The target was a phage tail assembly chaperone from Clostridium, or possibly one domain of it.

Target sequence: MTNALDLLLGNEELLQKPSKEFIVRRLSRGDVEFKLTLEAVTMNQFKHIQQMCTDKRGTVDAIGVQVMLLTYGVREFNNKLAENKDKLQDTFTKLGVANSEGLVQKVLLPGEISTIASEITDLSGFGG

Starting binder sequence: MELTREELIKEFRKYGREAKRFAKRHGDDEARMIAFAMTFLAIALELGLVNSEEEFEGYNEQFQDLLKEFEELVKEN

Modelled complex:
């Protein structure tokens, strides 16, 4: 039996974050799909969301959590990625939004945001 | 009686799933938000992000509040 650490060291591609494609049907036109790349969030990102969106009594701003999950977990909306810098700034300007949180809420319906947030949570290994 | 950490996680997960099923069956947006909140709080507890006794007691109280809200939705249907 190969030890789990031996498997990891022999297969470094296992360190890549889980991801999947998600198609927003409402925004797709004919054979042109409105395609988003969903990625797992990191532990630090989840901790930051928890710190920003819950208080000491556990009161949750559920909409805030969902939106922040999308800003971290949807590659095309993540303004921390160098590859997105110019495109996102142009998009913010043209759509009159200040940041990725505004972009998410301008582009997507609440049900779409909720569905995508759940997919990101599942990708992050929190299943349930 | 106050739930232990393990028990509270189990209850959040249980009712998160129940609220999710209810929301899907009835198209109920409030139940969907309750389900999401329950699941998120369970994850926060599982990850050890709730570190003080005061915070843990608050999460226990929040569970009871969310459960009460969910039970009221169920009675209406």
């Amino acid at each position: 039996m190969t030890n789990a650490l031996d498997l990891l060291l022999g297969n470094e591609e296992l360190l890549q974050k889980p991801s999947k494609e998600f198609i927003v049907r409402r925004l797709s036109r004919g054979d042109v799909e409105f395609k988003l790349t969903l990625e797992a969030v990191t532990m630090n990102q989840f901790k930051h969301i928890q710190q920003m969106c819950t208080d000491k009594r556990g009161t949750v701003d559920a909409i805030g959590v969902q939106v922040m999950l999308l800003t971290y977990g949807v590659r095309e909306f993540n303004n921390k990625l160098a590859e997105n810098k110019d495109k996102l700034q142009d998009t913010f300007t043209k759509l009159g939004v200040a940041n990725s949180e505004g972009l998410v809420q301008k582009v997507l319906l609440p049900g779409e945001i909720s569905t995508i947030a759940s997919e990101i949570t599942d990708l992050s290994g929190f299943g349930g | 009686m106050e739930l232990t950490r393990e028990e509270l996680i189990k209850e959040f997960r249980k009712y998160g799933r129940e609220a999710k099923r209810f929301a899907k069956r009835h198209g109920d947006d409030e139940a969907r938000m309750i389900a999401f909140a329950m699941t998120f709080l369970a994850i926060a507890l599982e990850l050890g992000l709730v570190n003080s006794e005061e915070e843990f007691e608050g999460y226990n109280e929040q569970f009871q509040d969310l459960l009460k809200e969910f039970e009221e939705l169920v009675k209406e249907n």

All structures and mutational effects described here came from computation, and none was measured in an experiment.

## Round 1

The starting binder, the first parent, received R32→W/A37→G/F40→D, and predicted affinity fell sharply. All three positions lay in helix 2. Binder F40 had rested against target F46, I49, Q50, T54 and V65, while A37 met target V60 and R32 only grazed target S114. The variant could not be placed reliably on the target. A charge in that largely nonpolar site was a plausible cause, although glycine may also have weakened the helix.

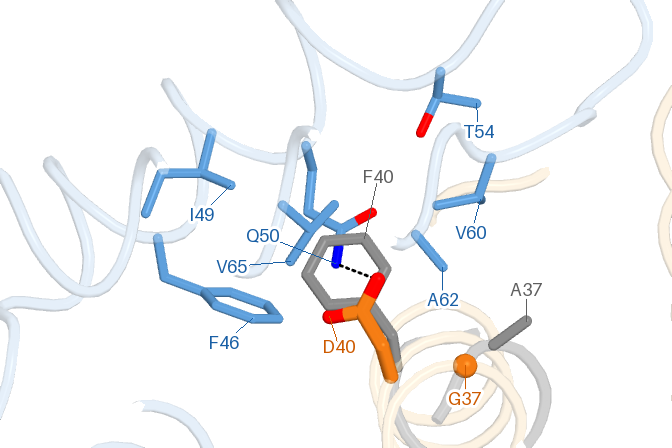
F40→D and A37→G are shown near target F46, V60 and V65, with old side chains in gray, new ones in orange and target residues in blue. Each close-up shows one of several predicted models, with close polar atoms joined by dashes; the text follows the consensus of the predictions, so the two can differ.

## Round 2

With A37→V/A44→L/Q62→L, the design underperformed the parent in silico by a wide margin. Binder L44 packed against target Q50, and L62 reached target V60, but V37 gave up alanine's contact with V60. Binder F40 and L49 both stopped packing against target Q50, though the L49 backbone gained a hydrogen bond to it. The added bulk seemed to have displaced existing contacts, a common risk when small interface residues are enlarged.

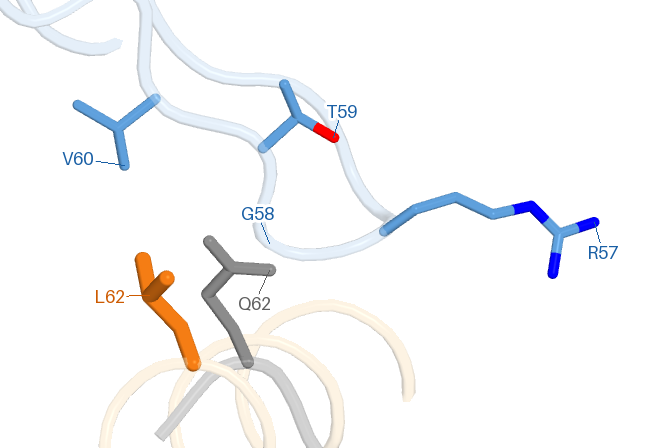
Q62→L is shown beside target R57, G58, T59 and V60.

## Round 3

The predicted effect of L49→I/Y59→F/Q62→E was strongly negative. In the parent, loop residue L49 lay against target F46, K47 and Q50. On binder helix 3, Y59 hydrogen-bonded to target Q50, and both Y59 and Q62 touched target G58. These mutations looked conservative, yet together they moved a side-chain branch, removed a hydroxyl and added a charge. No dependable complex emerged to show which change mattered.

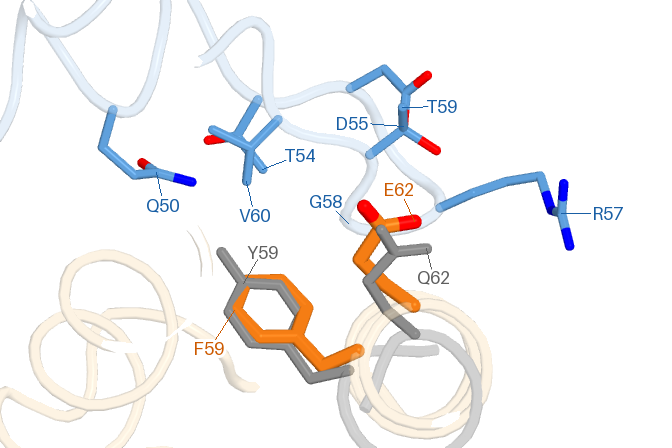
Y59→F and Q62→E appear with target Q50, R57, G58 and V60.

## Round 4

Next came R13→Q/F36→Q/Q62→N, and predicted affinity dropped steeply. Binder R13, in helix 1, had hydrogen-bonded to the backbone of target F126, while F36 covered A62, V65, Q66 and L69 on a target helix. Glutamine was probably a poor substitute for a broad ring on that mostly nonpolar surface. The variant's position was uncertain, however, and the other mutations could have contributed.

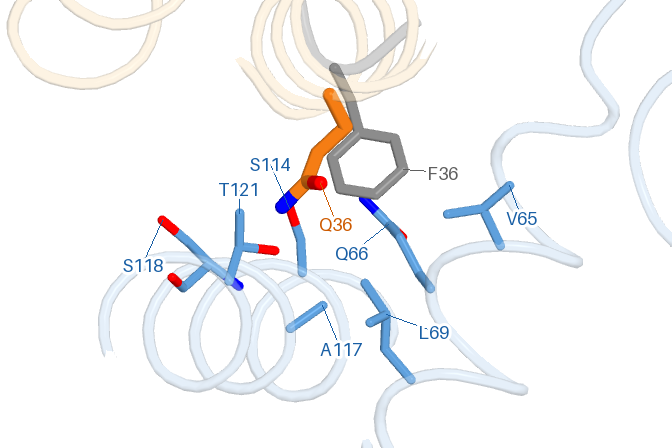
F36→Q is shown among target V65, Q66, L69 and A117.

## Round 5

The combination I43→L/A44→M/L49→Q greatly underperformed in silico. Binder I43 had contacted two target aromatics, F46 and F126, and binder L49 also leaned on F46. The small A44 only brushed target F46 and Q50. With no trustworthy model of the new complex, one possible reading was that a polar residue at 49 and reshaped side chains nearby spoiled the nonpolar cover over target F46.

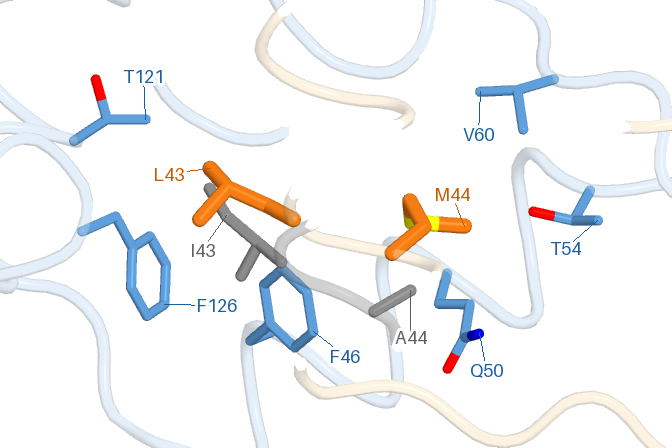
I43→L and A44→M are drawn with target F46, Q50 and F126.

## Round 6

For F40→H/L49→Y/Q62→F, the predicted effect was large and negative. Histidine kept a ring at binder position 40, but offered a smaller, more polar one to target F46 and V65. The other mutations put bulky aromatics where the parent had approached target K47 and G58. No clear binding arrangement was found, so lost nonpolar contact and crowding both remained possible explanations.

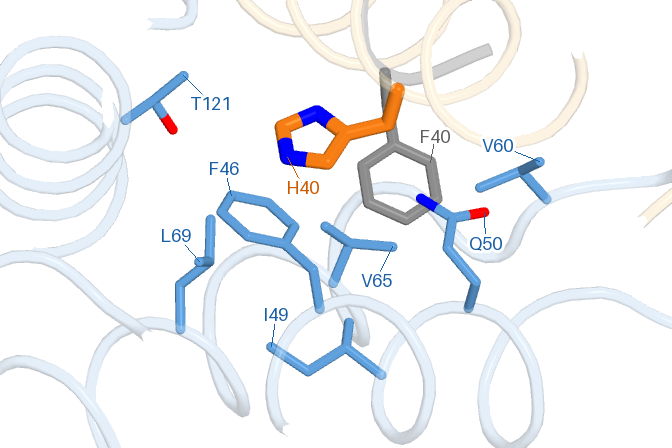
F40→H is shown with target F46, I49, Q50 and V65.

## Round 7

After A44→I/G58→A/Y59→T, predicted affinity fell. Binder I44 gained packing against target F46, and binder A58 met target G58. However, binder T59 made no lasting contact, whereas tyrosine had reached both Q50 and G58 of the target. Binder F40, L41 and E55 also shed contacts. The gains, including a hydrogen bond from binder Q62 to the backbone of target V60, apparently did not repay those losses.

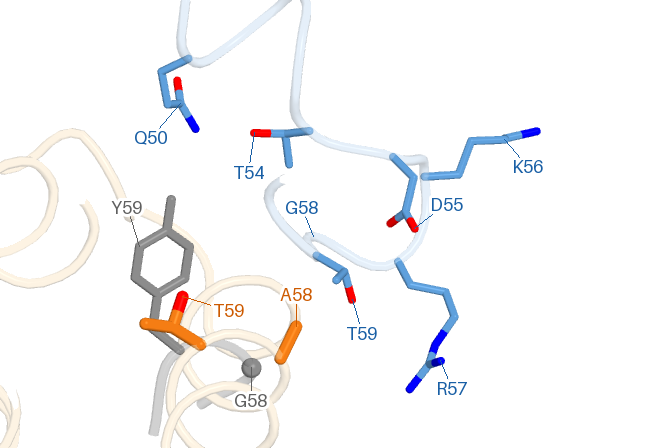
Binder mutations Y59→T and G58→A appear near target Q50, K56, R57 and G58.

## Round 8

Introducing R13→E/A44→L/E54→G had a strongly negative predicted effect. Glutamate reversed the charge at binder position 13 and could not donate a hydrogen bond to the backbone of target F126 as arginine could. Binder A44 and E54 had made only marginal contact, and the variant's contacts could not be established. Every enlargement of A44 so far had accompanied a decline, hinting at limited room, though none was tested alone.

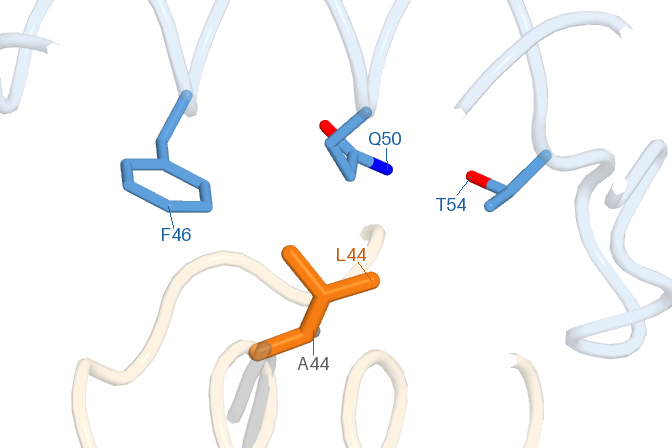
A44→L is shown beside target F46, Q50 and T54.

## Round 9

The variant R17→H/F40→M/L41→F underperformed heavily in silico. In the parent, R17 had scarcely reached target G128, whereas F40 and L41 together spanned target residues including F46, V65, G58 and V60. Methionine preserved nonpolar character at 40 but exchanged a flat, rigid ring for a flexible chain. Shape may therefore have mattered, although the modelled complex was too uncertain to assign a cause.

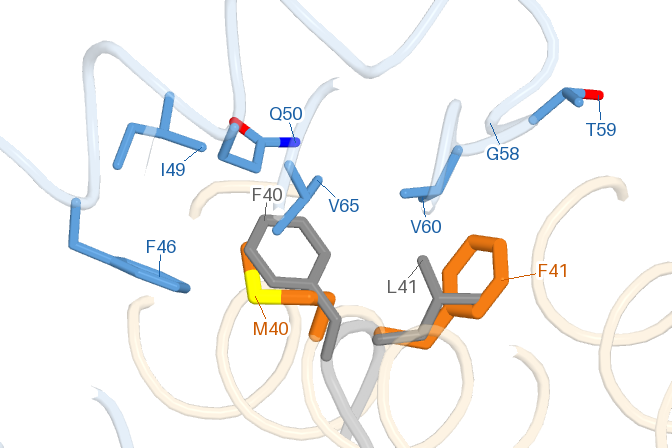
F40→M and L41→F are drawn with target F46, G58, V60 and V65.

## Round 10

With R32→E/A44→L/Y59→F, predicted affinity fell far below the parent's. The mutations reversed a charge near target S114, again enlarged binder position 44, and removed the hydroxyl that could hydrogen-bond to target Q50. No reliable placement was obtained. Both A44→L and Y59→F had appeared in earlier unfavorable combinations, so this round could not distinguish their effects.

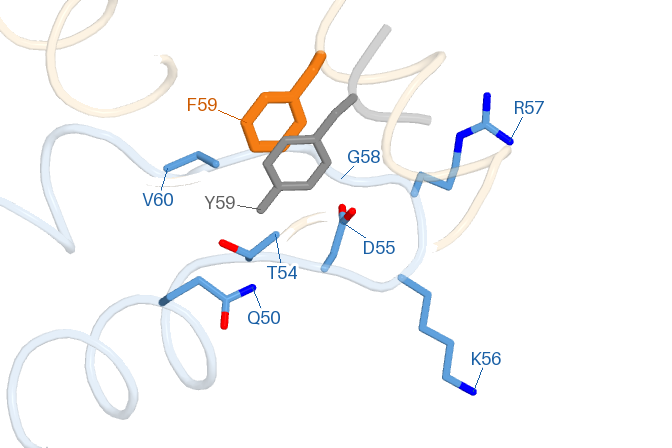
Y59→F is shown near target Q50, T54, G58 and V60.

## Round 11

The predicted effect of F36→S/L41→S/E61→D was negative. Binder S36 only skimmed target A62 and Q66, losing phenylalanine's reach to V65 and L69, and binder S41 kept just a faint contact with target V60. In helix 3, D61 preserved the salt bridge to target R57. The lost nonpolar packing was thus the likelier cause, and a new hydrogen bond from binder K20 to target S118 did not appear to compensate.

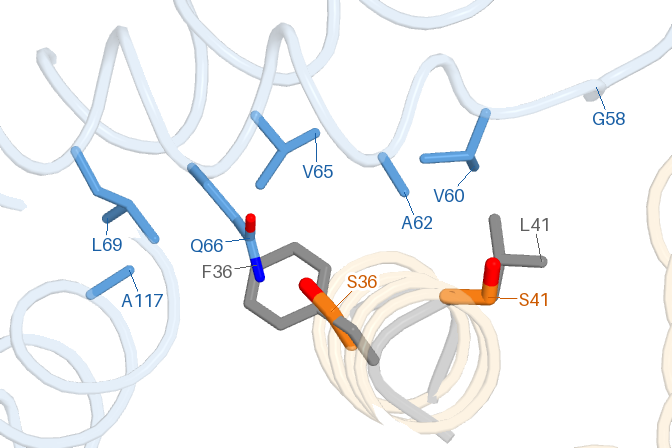
F36→S and L41→S appear with target V60, A62, Q66 and L69.

## Round 12

When F36→N/F40→A/L41→S was applied, predicted affinity fell sharply. Three large nonpolar side chains on binder helix 2 became small or polar, removing much of the surface that had met target F46, V60, V65 and L69. The variant had no well-defined position on the target, consistent with this helix face serving as the core of the interface.

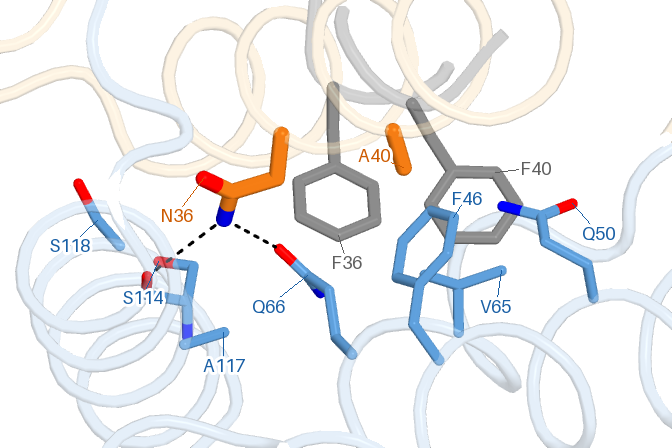
F36→N and F40→A are shown with target F46, Q50, V65 and Q66.

## Round 13

The set R13→Y/F40→E/E55→D underperformed the parent in silico by a large amount. It replaced the arginine bonded to the backbone of target F126, shortened the side chain beside target K56, and again placed an acid at binder position 40. The new contacts could not be resolved. As in round 1, the cost of burying a charge near target F46 and V65 offered a reasonable explanation.

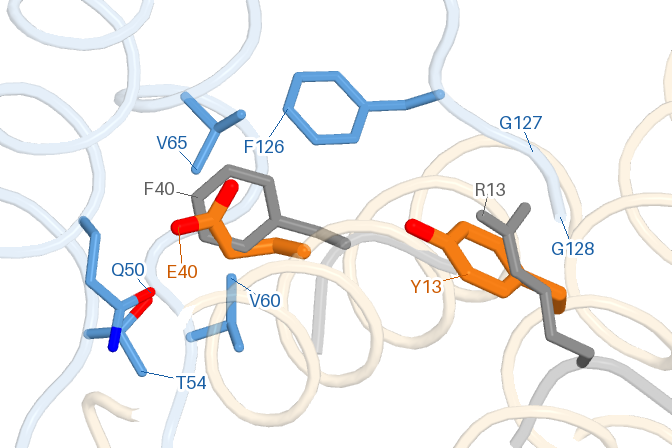
F40→E and R13→Y are drawn with target Q50, V65 and F126.

## Round 14

Following F40→I/L47→W/E54→Y, predicted affinity fell. Binder I40 retained most of phenylalanine's partners and added target V60, while Y54 packed against target R57 and formed a backbone hydrogen bond with it. Binder K20 also gained a salt bridge to target D122. Against this, binder W47 traded target F126 for K47, F36 lost target V65, and L49 lost target F46. Disturbed nonpolar packing may have outweighed the additions around it.

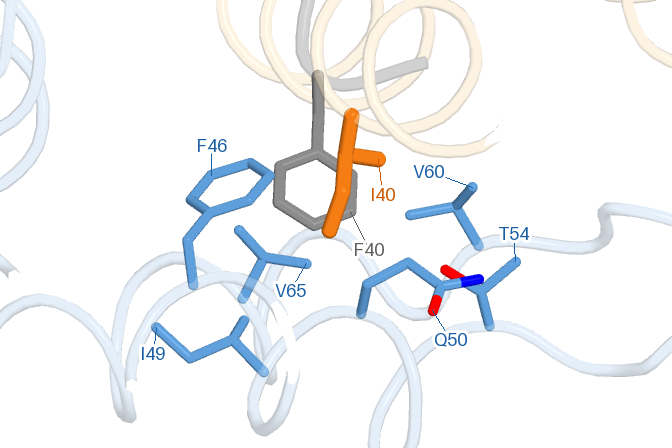
F40→I is shown among target F46, I49, Q50, V60 and V65.

## Round 15

With M33→F/S52→T/E54→Q, the design outperformed the parent in silico, and it became the new parent. In helix 2, binder M33 had only grazed the target, whereas F33 packed against target A62, I63 and Q66. Binder Q54 lay against target R57, and loop residue T52, like serine before it, made no persistent contact.

Elsewhere, binder K20 formed a salt bridge with target D122 and R32 met target S114 and T115, while F40, L41 and E55 lost target I49, G58 and K56, respectively. The new ring plausibly helped by extending the nonpolar face of helix 2, but its contribution was not isolated.

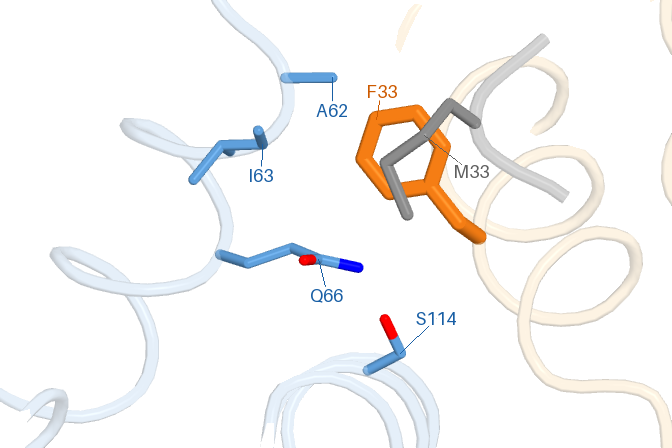
M33→F is shown beside target A62, I63, Q66 and S114.

## Round 16

On the new parent, L41→D/E55→D/Y59→Q had a strongly negative predicted effect. All three binder residues had faced one target loop, with L41 on V60, E55 on G58 and Y59 on both. Y59 had also hydrogen-bonded to target Q50. The variant yielded no credible complex. An acid beside target V60, together with loss of the tyrosine ring, probably left that loop poorly covered.

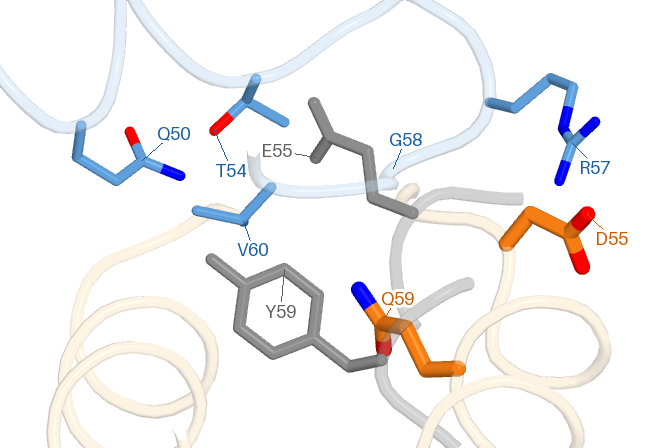
Y59→Q and E55→D are shown near target Q50, G58 and V60, with the variant superimposed on the parent's pose.

## Round 17

The parent then received F40→Y/L41→F/E71→R, and predicted affinity rose, so these mutations were kept. Binder Y40 retained contact with target F46, Q50, V60 and V65, and F41 stayed on target V60. Position 71, in helix 3, had no stable target contact before or after. Binder Q62 gained a hydrogen bond to the backbone of target G58 and packing against target T59, while Y59 lost its hydrogen bond to target Q50 and R32 lost its packing.

Since the mutated residues kept the same partners, their contacts did not readily explain the gain, though a better fit along the target loop was possible. L41→F had also appeared in round 9, showing that a mutation should not be dismissed because one combination containing it underperformed.

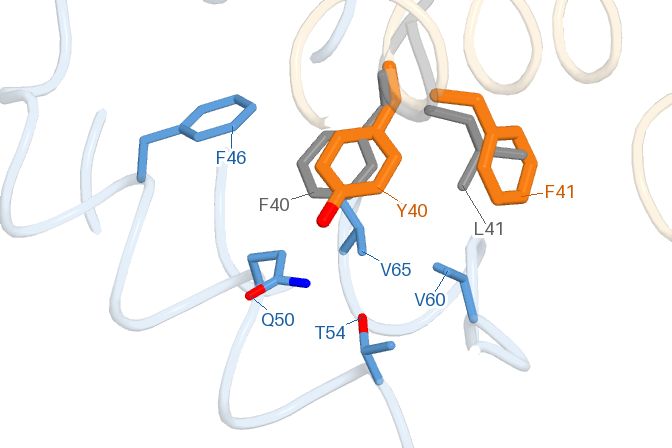
F40→Y and L41→F appear with target F46, Q50, V60 and V65.

## The resulting design

The round 17 design was the best overall and far outperformed the start in silico, with a confidently predicted interface. It carried M33→F/S52→T/E54→Q from round 15 together with F40→Y/L41→F/E71→R.

Final binder sequence: MELTREELIKEFRKYGREAKRFAKRHGDDEARFIAFAMTYFAIALELGLVNTEQEFEGYNEQFQDLLKEFRELVKEN

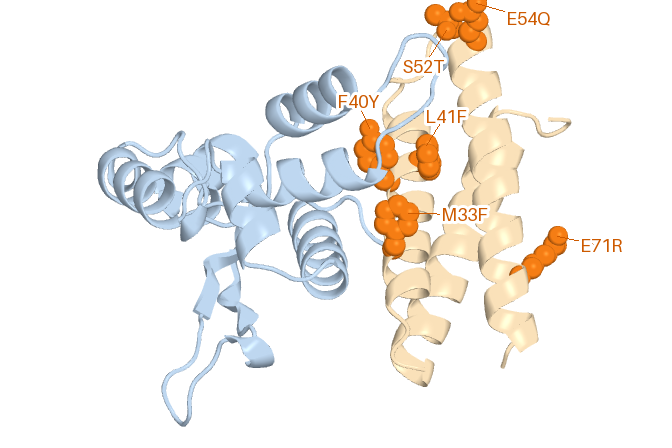
The whole final complex is shown with the target in pale blue, the binder in pale orange and side chains that differ from the start as orange spheres.

The predictions favored a broad, aromatic-rich face on binder helix 2. Phenylalanines at 33 and 36 covered the target helix running through A62 to L69, while tyrosine at 40 and phenylalanine at 41 together covered target F46, Q50, V60 and V65. Aliphatic binder residues I43, L47 and L49 gathered around target F46, with the first two also reaching target F126.

Around that core, the favored design used long polar side chains: binder R13 bonded to the backbone of target F126, K20 paired with target D122, and Q62 bonded to the backbone of target G58 and V60. Binder Y59 packed against the same loop, and its hydrogen bond to target Q50 appeared dispensable.

The predictions disfavored combinations that put small or polar nonaromatic residues at binder positions 36, 40 or 41, especially acids at 40 or 41. Sets that enlarged A44, replaced R13, L49, Y59 or Q62, or used anything other than phenylalanine or tyrosine at 40 also underperformed. Because mutations always came in groups, these preferences remained inferences, but overall the predictions favored preserving the nonpolar core and extending it with aromatic side chains.